# Reshaping a minibinder against RclR

A methionine in a loop of RclR, the RCS-specific HTH-type transcriptional activator, offers a flexible, nonpolar side chain for a binder to gather around. Our starting design is a 76-residue minibinder made of three helices and a short tail.

Target sequence: MSDALKAVMHGFFAQRDHTDGIHETALPDLALMRSTTSGMPNHVLYRPALCFVVQGAKQVMLGEDVLHYRENQALVVNVEMPGIGRVTRASAREPYMAIHLAFDMGLLREAQAMVPAPAKRQPERATGMFVDTFDDALVDCMLRLVRLLDTPAHIPALYPLLAREIFYRMLTGPTGAWVGAMVLPDTHTQRIAEAIHQLRTDFTRAVRVEDLAAVAGMSPSSFHQHFKAVTSVSPLQFQKNLRLLEARRLMVTEDAAVASAAYRVGYESASQFSREYTRMFGAAPKRDAEVLREAFRRDGTALLV

Starting binder: SSERLREYVEERIENLEEDAEDYRRRAESGDPETRRTARIYLEQVLLRLAYLRRLADSDGDIDRDALRRLYINYII

Structure prediction before any mutation:
């Protein structure tokens, strides 16, 4: 079964000249990844999805915690959050290969409604990101998902059925309580997700913990504690990471000038922006953007969030 | 172009070397939490240095595809 999945993944990438990177597919929620090299740690904005490893290994660093995941495991992301990702095992002969499926919250809620009552309990400890080991049934689902790309006309009819099977099996599996917390009412995960949505919608204005706590339905001290438990960072650090990642995207993909990008993401001082940008990304904004534009001009926008 | 890429990589290396020195000092702190945190971040800095130094050690021009490959691995 794992050999069949590797074979269909190789077949997909052969049609793309074995190009390394993130490959969008005819299924909007689905992307496939290939890398022939292990990588240095890079800042990433993670969004709710699963990333299933077909071959190789990867890690994510969240604050001081490190999650490792490898062949037949999936990183599951419950809320939008920054992290530091690194492919740890890959070679030209055995490339890293992965399946990235964004969660359709409607289909996830439908699957949750079918789960027996004991499995609907929210977990005592919320987390924004975790690793799940897929059993043979879920690996078979991954195989059928990739095979569906061979018949794109069938996707509208068949993908919703396959997605509900995938989500149901995850919800009834060992990490099902964490998966369910994304869509069950009044979980700490969902309350923090609402606060993150407000940060994302208007990340240009100053963070007020009291306002975010009110959105989450929590006291300020409870909010700060649960926000850090879910995202591994404080709300202030979270906003800084969002602003800097978005500013880089604006400069690289939209050719925004440095000062314009800084002000659009809420900095009042271009010099403060430049210092914080350099500390996070290791190079001054103008030079970083110029190099990244040149490096990714033909296909770089797909590689930057 | 190639000279600009080399300057970029060397700027990254120089800034990371400064960060590594800072984290090395913090790893010798009397405070156990400061030591633990510093060692975690030092490891990340040293990994970035290893990749960028290898890229800079190549003869001739910095390979644009090699630089691109360093960033491909940030996927979700």
């Amino acid at each position: 079964m794992s050999d069949a999945l590797k074979a269909v993944m190789h077949g997909f990438f052969a049609q793309r000249d074995h190009t390394d990177g993130i490959h969008e597919t005819a299924l909007p929620d689905l992307a496939l990844m290939r890398s022939t090299t292990s990588g240095m740690p890079n800042h990433v904005l993670y969004r709710p999805a699963l990333c299933f490893v077909v071959q190789g290994a990867k890690q994510v660093m969240l604050g001081e915690d490190v999650l490792h995941y490898r062949e037949n495991q999936a990183l599951v992301v419950n809320v939008e959050m920054p992290g530091i990702g690194r492919v740890t095992r890959a070679s030209a002969r055995e490339p890293y290969m992965a399946i990235h499926l964004a969660f359709d919250m409607g289909l996830l809620r439908e699957a949750q409604a079918m789960v027996p009552a004991p499995a609907k309990r929210q977990p005592e400890r919320a987390t924004g990101m975790f690793v799940d080991t897929f059993d043979d049934a879920l690996v078979d689902c991954m195989l059928r998902l990739v095979r569906l790309l061979d018949t794109p006309a069938h996707i509208p009819a068949l993908y919703p059925l396959l997605a509900r099977e995938i989500f149901y099996r995850m919800l009834t599996g060992p990490t099902g309580a964490w998966v369910g917390a994304m869509v069950l009412p009044d979980t700490h995960t969902q309350r923090i997700a609402e606060a993150i949505h407000q940060l994302r919608t208007d990340f240009t204005r100053a963070v007020r913990v009291e306002d975010l706590a009110a959105v989450a339905g929590m006291s300020p001290s409870s909010f700060h504690q649960h926000f850090k438990a879910v995202t591994s960072v404080s709300p202030l650090q979270f906003q800084k990471n969002l602003r800097l990642l978005e500013a880089r995207r604006l400069m690289v993909t939209e050719d925004a000038a440095v000062a314009s990008a800084a002000y659009r993401v809420g900095y009042e001082s271009a010099s403060q922006f430049s210092r914080e940008y350099t500390r996070m990304f290791g190079a001054a904004p103008k030079r970083d953007a110029e190099v990244l534009r040149e490096a990714f001009r033909r296909d770089g926008t797909a590689l930057l969030v | 172009s190639s000279e600009r890429l080399r300057e970029y990589v060397e700027e990254r290396i120089e800034n990371l070397e400064e960060d590594a020195e800072d984290y090395r000092r913090r790893a010798e702190s009397g405070d156990p939490e400061t030591r633990r945190t510093a060692r975690i971040y030092l490891e990340q800095v040293l990994l970035r240095l290893a990749y960028l130094r290898r890229l800079a050690d190549s003869d001739g021009d910095i390979d644009r595809d090699a630089l691109r490959r360093l960033y491909i691995n940030y996927i979700i």

All structures and outcomes here are computed, so each verdict reflects a modelled interface and no experiment. Each trial alters the working design, meaning the best so far, and is compared with it.

## Trial 1: I76V

What happens when the binder's last residue loses a methyl group?

Prediction: Computed binding stays about level. I76 rests against target H100, whereas V76 lies against target I22, and binder R36 gains a salt bridge to target E64. The tail's tip seems to accept either branched side chain. The working design keeps I76.

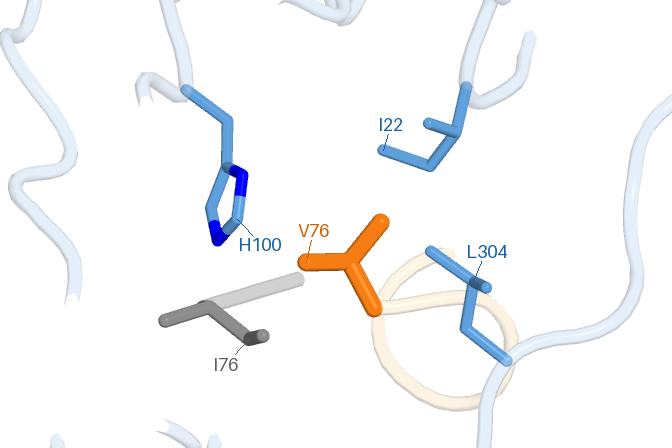
I76V near target I22, H100 and L304, with the old binder laid onto the new pose, the old side chain gray, the new one orange and target residues blue. Only one of the repeated predictions is pictured each time, with dashes for its possible hydrogen bonds; some don't hold up in repeat predictions, and the text doesn't count them.

## Trial 2: I72A

How does the design respond to alanine at the start of the tail?

Prediction: Computed binding goes up. I72 lies against target D20 and G21, while A72 meets target V87. Nearby, binder R68 gains a hydrogen bond to the backbone of target A295, and the backbone of binder R69 gains one to target T37. The smaller side chain may let this stretch settle more comfortably. I72A enters the working design.

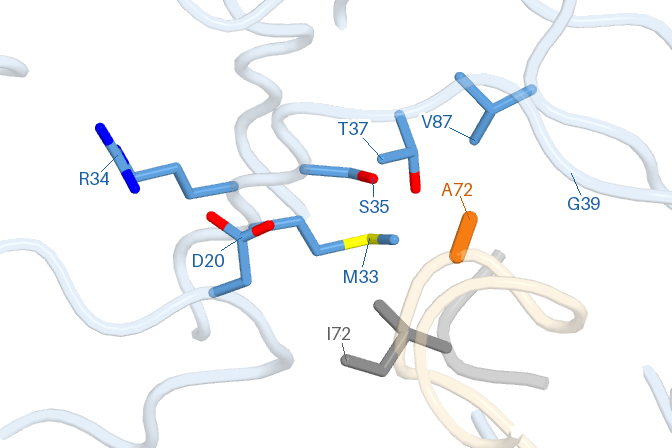
I72A with target D20, S35, T37 and V87.

## Trial 3: E7Y+D19E+R36A+R48E

What follows from replacing these charged residues in helices 1 and 2?

Prediction: A large predicted loss, with no reliable placement of the binder. Beforehand, binder E7 only grazes target R287, while binder D19 and R36 form salt bridges with target R279 and E64, respectively. Binder R48 lies along target M40 and P41 and donates a hydrogen bond to the P41 backbone. Glutamate cannot donate that bond, which makes R48E a plausible cause, but the trial does not isolate it. None of the substitutions is kept.

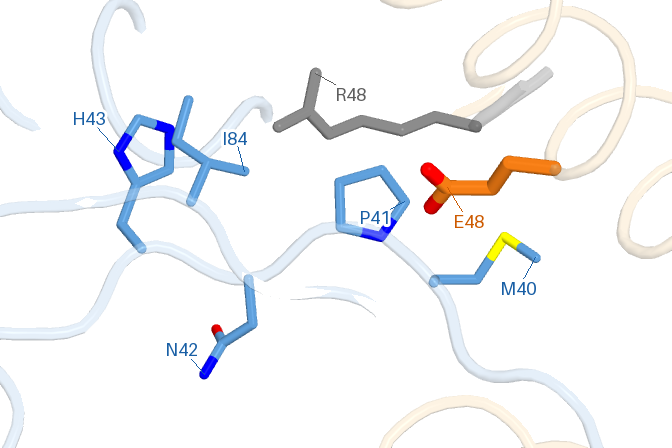
R48E with target M40, P41, N42 and H43.

## Trial 4: Y71F

Does the hydroxyl on this helix 3 tyrosine matter?

Prediction: Without it, computed binding goes down. Both rings touch target M40 and F296, but phenylalanine trades target N42 for L292. The tail's contacts shift, and binder R12 stops packing against target G282 and A283. Y71 shows no hydrogen bond in the working design, so the cause is unclear; the hydroxyl may influence how the binder sits. Y71 stays.

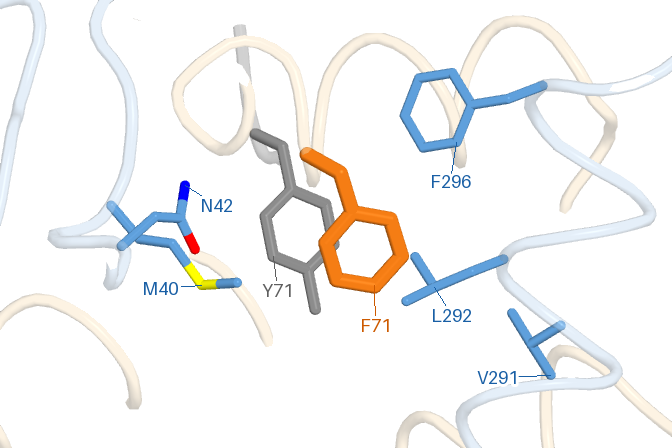
Y71F among target M40, N42, L292 and F296.

## Trial 5: Y51W

What does a larger aromatic ring do at this helix 2 position?

Prediction: Computed binding falls sharply. Y51 covers target S38, G39 and M40 and hydrogen-bonds to target S38 and R86. Tryptophan covers the same loop without those bonds, and binder L52 loses touch with target M40. The site appears to favor a ring tipped with a well-placed hydroxyl, so Y51 remains.

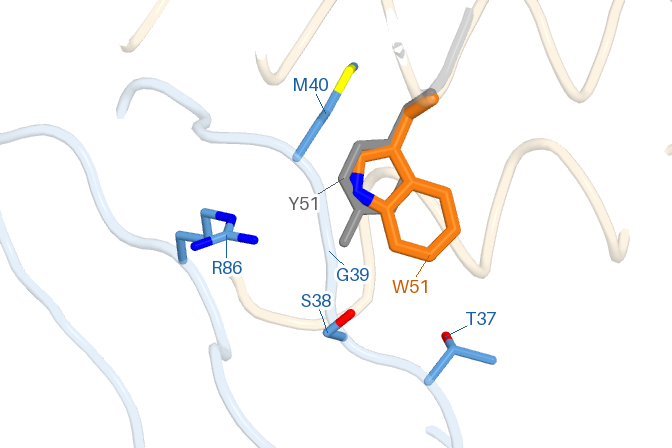
Y51W beside target S38, G39, M40 and R86.

## Trial 6: L5I+Y23K+Q44F+R64T

How does a set of substitutions spread over all three helices fare?

Prediction: The set brings a predicted loss. Binder F44 retains Q44's contacts with target P41 and M61 and adds target Q59 and I84. However, binder I5 merely brushes target V291, where L5 packs, and K23 gives up Y23's faint contact with target R279. Binder T64 still touches target A295 but lacks R64's hydrogen bond to the backbone of target E294. These losses may outweigh the added packing, though individual effects cannot be separated. The working design is unchanged.

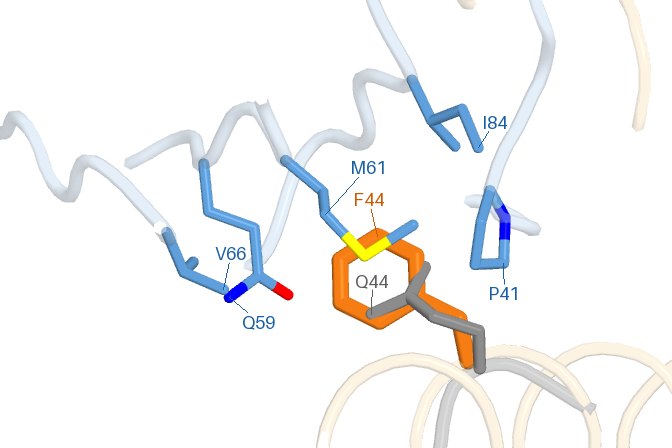
Q44F with target P41, Q59, M61 and I84.

## Trial 7: L70M

What if this helix 3 leucine becomes a longer, unbranched methionine?

Prediction: Computed binding drops. Either side chain touches target M40, but the binder's backbone hydrogen bond moves from target M40 to N42. Binder Y51 also loses its bonds to target S38 and R86. Leucine probably holds the binder in a better register with this loop, and it is retained.

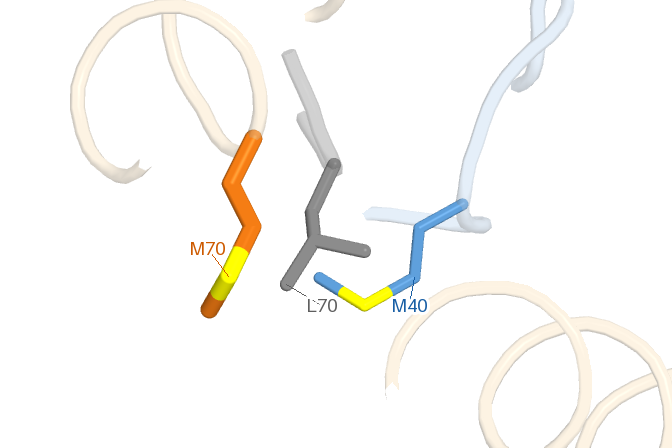
L70M next to target M40.

## Trial 8: Y74M

How does methionine compare with the tail's tyrosine?

Prediction: The exchange is a predicted loss. Y74 lies against target I22 and K58 and hydrogen-bonds to that lysine. M74 touches target N42 instead, and binder A72 parts from target V87. A ring with a polar tip may anchor the tail in a way methionine cannot. The working design keeps Y74.

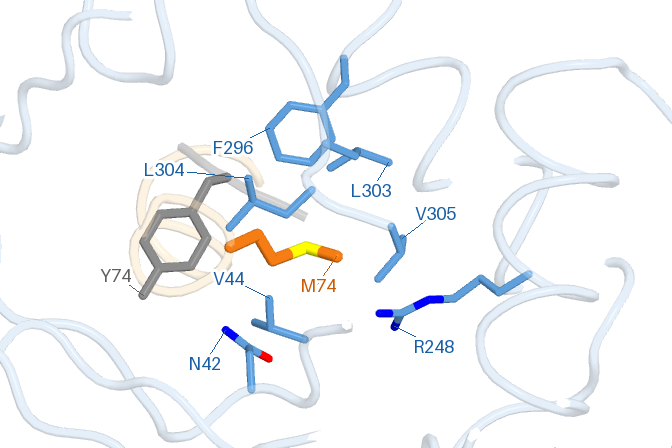
Y74M with target N42, V44, F296 and L304.

## Trial 9: Y8Q

What results when glutamine replaces this helix 1 tyrosine?

Prediction: Computed binding goes down steeply. Y8 nestles among target A283, R287, D288 and V291 and hydrogen-bonds to D288. The variant has no dependable bound arrangement, so its contacts cannot be read. Glutamine can form hydrogen bonds but presumably lacks the ring's reach and broad surface. Y8 stays.

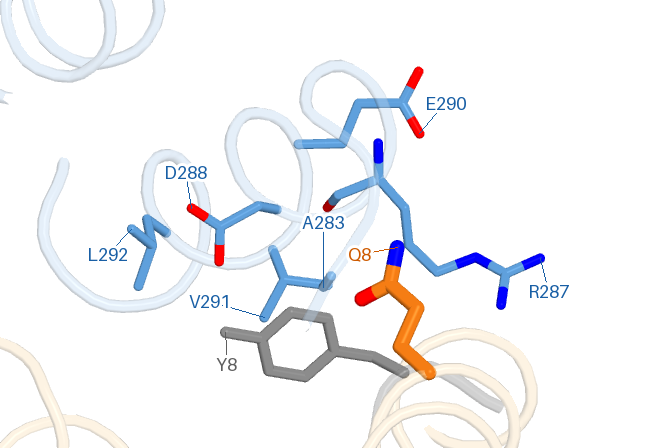
Y8Q laid onto the earlier design's pose, near target A283, R287, D288 and V291.

## Trial 10: Y8I

And what does nonpolar isoleucine do in the same place?

Prediction: Here too the predicted loss is large, and the binder's position is uncertain. Isoleucine offers neither a flat face for target A283, R287 and V291 nor a hydroxyl for target D288. Together with Y8Q, this suggests that the site calls for tyrosine's combination of shape and polarity. Y8 is again retained.

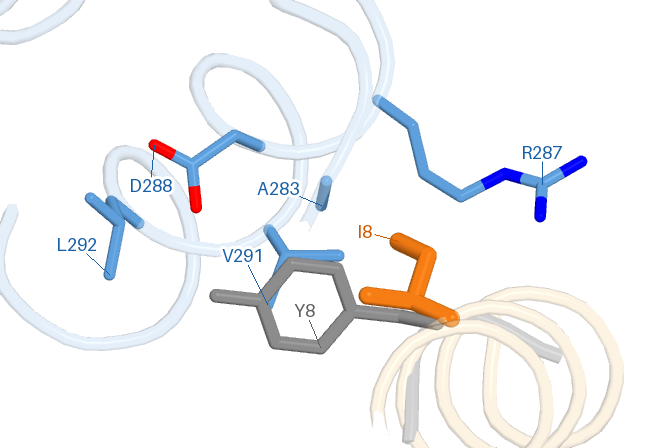
Y8I laid onto the earlier design's pose, near target A283, R287, D288 and V291.

## Trial 11: R68M

What happens if this helix 3 side chain stays long but loses its charge?

Prediction: A large predicted loss follows. R68 leans on target A295 and F296 and hydrogen-bonds to the A295 backbone, whereas the variant cannot be placed with confidence. Methionine mimics arginine's nonpolar stem, so the missing charged, hydrogen-bonding head is the likely cause. R68 remains.

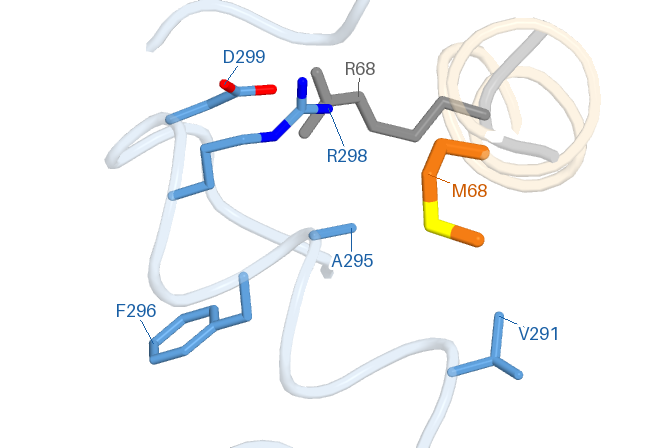
R68M with target A295, F296 and D299.

## Trial 12: Y41S+Q44I+L47Q+Y74T

What is the joint effect of these substitutions in helix 2 and the tail?

Prediction: Computed binding goes down. Binder I44 and Q47 keep their predecessors' partners among target P41, M61 and R86. Binder S41 loses Y41's contact with target M61, while T74 abandons target I22 and K58 and only skims target N42 and H43. Removing the rings is a reasonable explanation, consistent with Y74M, but the blame cannot be divided. The set is dropped.

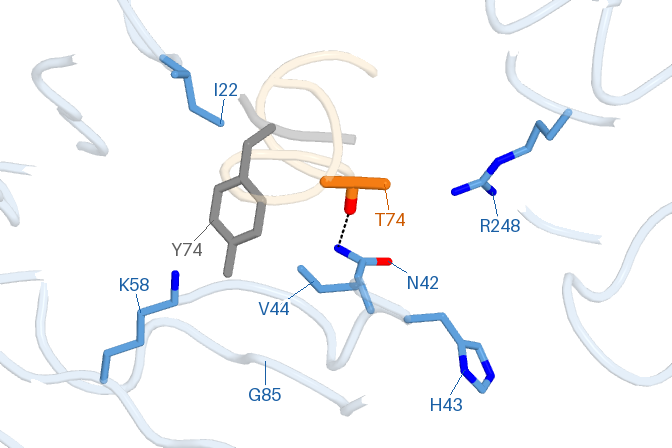
Y74T with target I22, N42, H43 and K58.

## Trial 13: L67I

Does moving the branch point of this helix 3 side chain make a difference?

Prediction: It yields a predicted gain. Both isomers touch target V291 and A295. Elsewhere, the backbone of binder E7 gains a hydrogen bond to target R287, while that of binder R69 loses its bond to target T37. These contacts do not clearly explain the improvement. L67I joins I72A in the working design.

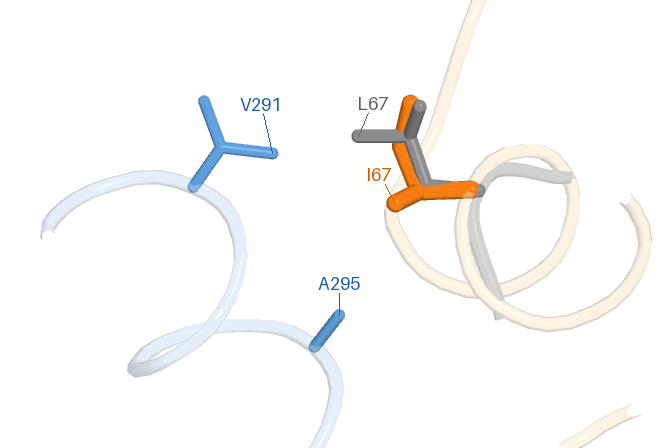
L67I against target V291 and A295.

## Trial 14: R12M+L16Y+D19F+I76V

What comes of placing methionine and two aromatic rings on helix 1, with valine at the tail's tip?

Prediction: Computed binding rises. Binder M12 keeps R12's packing against target G282 and A283 but loses its hydrogen bond to the backbone of target F281. Binder L16 and D19 have no stable target partners in the working design. In their place, Y16 hydrogen-bonds to the backbone of target F281 and G282, and F19 lies against target T278 and R279. Binder D22 also gains a salt bridge, and Y23 a hydrogen bond, with target R279. At the tip, V76 keeps target I22 and exchanges V305 for L304.

Helix 2 gives up some contact with target M61 and E64, but the broader footprint of helix 1 plausibly outweighs this. No single substitution can take the credit, although I76V alone is about neutral in the starting design. All four are carried forward.

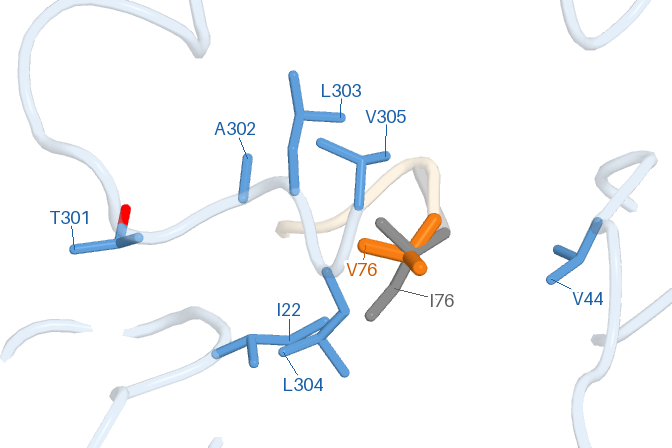
I76V with target I22, L303, L304 and V305.

## What RclR wants from a binder

The best design overall carries R12M+L16Y+D19F+L67I+I72A+I76V. It shows a large predicted gain over the start, with a confidently modelled interface.

Final binder: SSERLREYVEEMIENYEEFAEDYRRRAESGDPETRRTARIYLEQVLLRLAYLRRLADSDGDIDRDAIRRLYANYIV

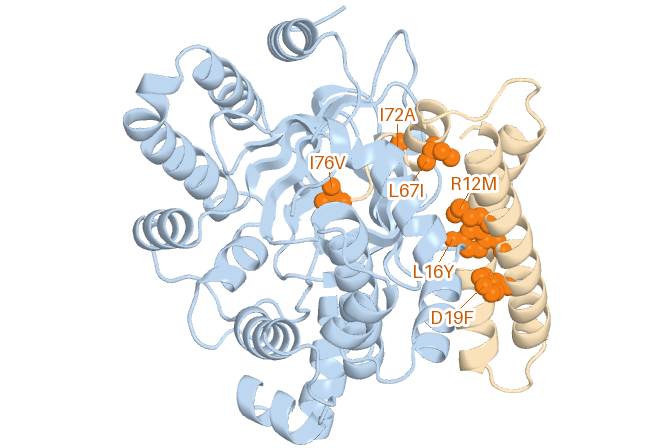
The final complex, with the target pale blue, the binder pale orange and side chains that differ from the start as orange spheres.

On helix 1, the predictions favor tyrosine at binder position 8, packed beside target R287 and V291 and bonded to D288. They also favor binder M12, Y16 and F19, tested as a group with V76, along target T278 to A283.

Around target M40, the preferred binder residues are Y51, whose hydroxyl reaches target S38 and R86, together with L70 and Y71. Binder R48 supplies a hydrogen bond to the backbone of the same loop, though it is never varied alone. Against the target helix bearing A295, the predictions favor branched I67 and hydrogen-bonding R68. The binder's tail does best with a small residue at 72 and tyrosine at 74, and accepts isoleucine or valine at 76.

The predictions weigh most heavily against replacing binder Y8, Y51 or R68, each of which combines packing with a hydrogen bond. They also disfavor the seemingly mild L70M and Y71F beside target M40, where similar chemistry does not ensure a similar fit.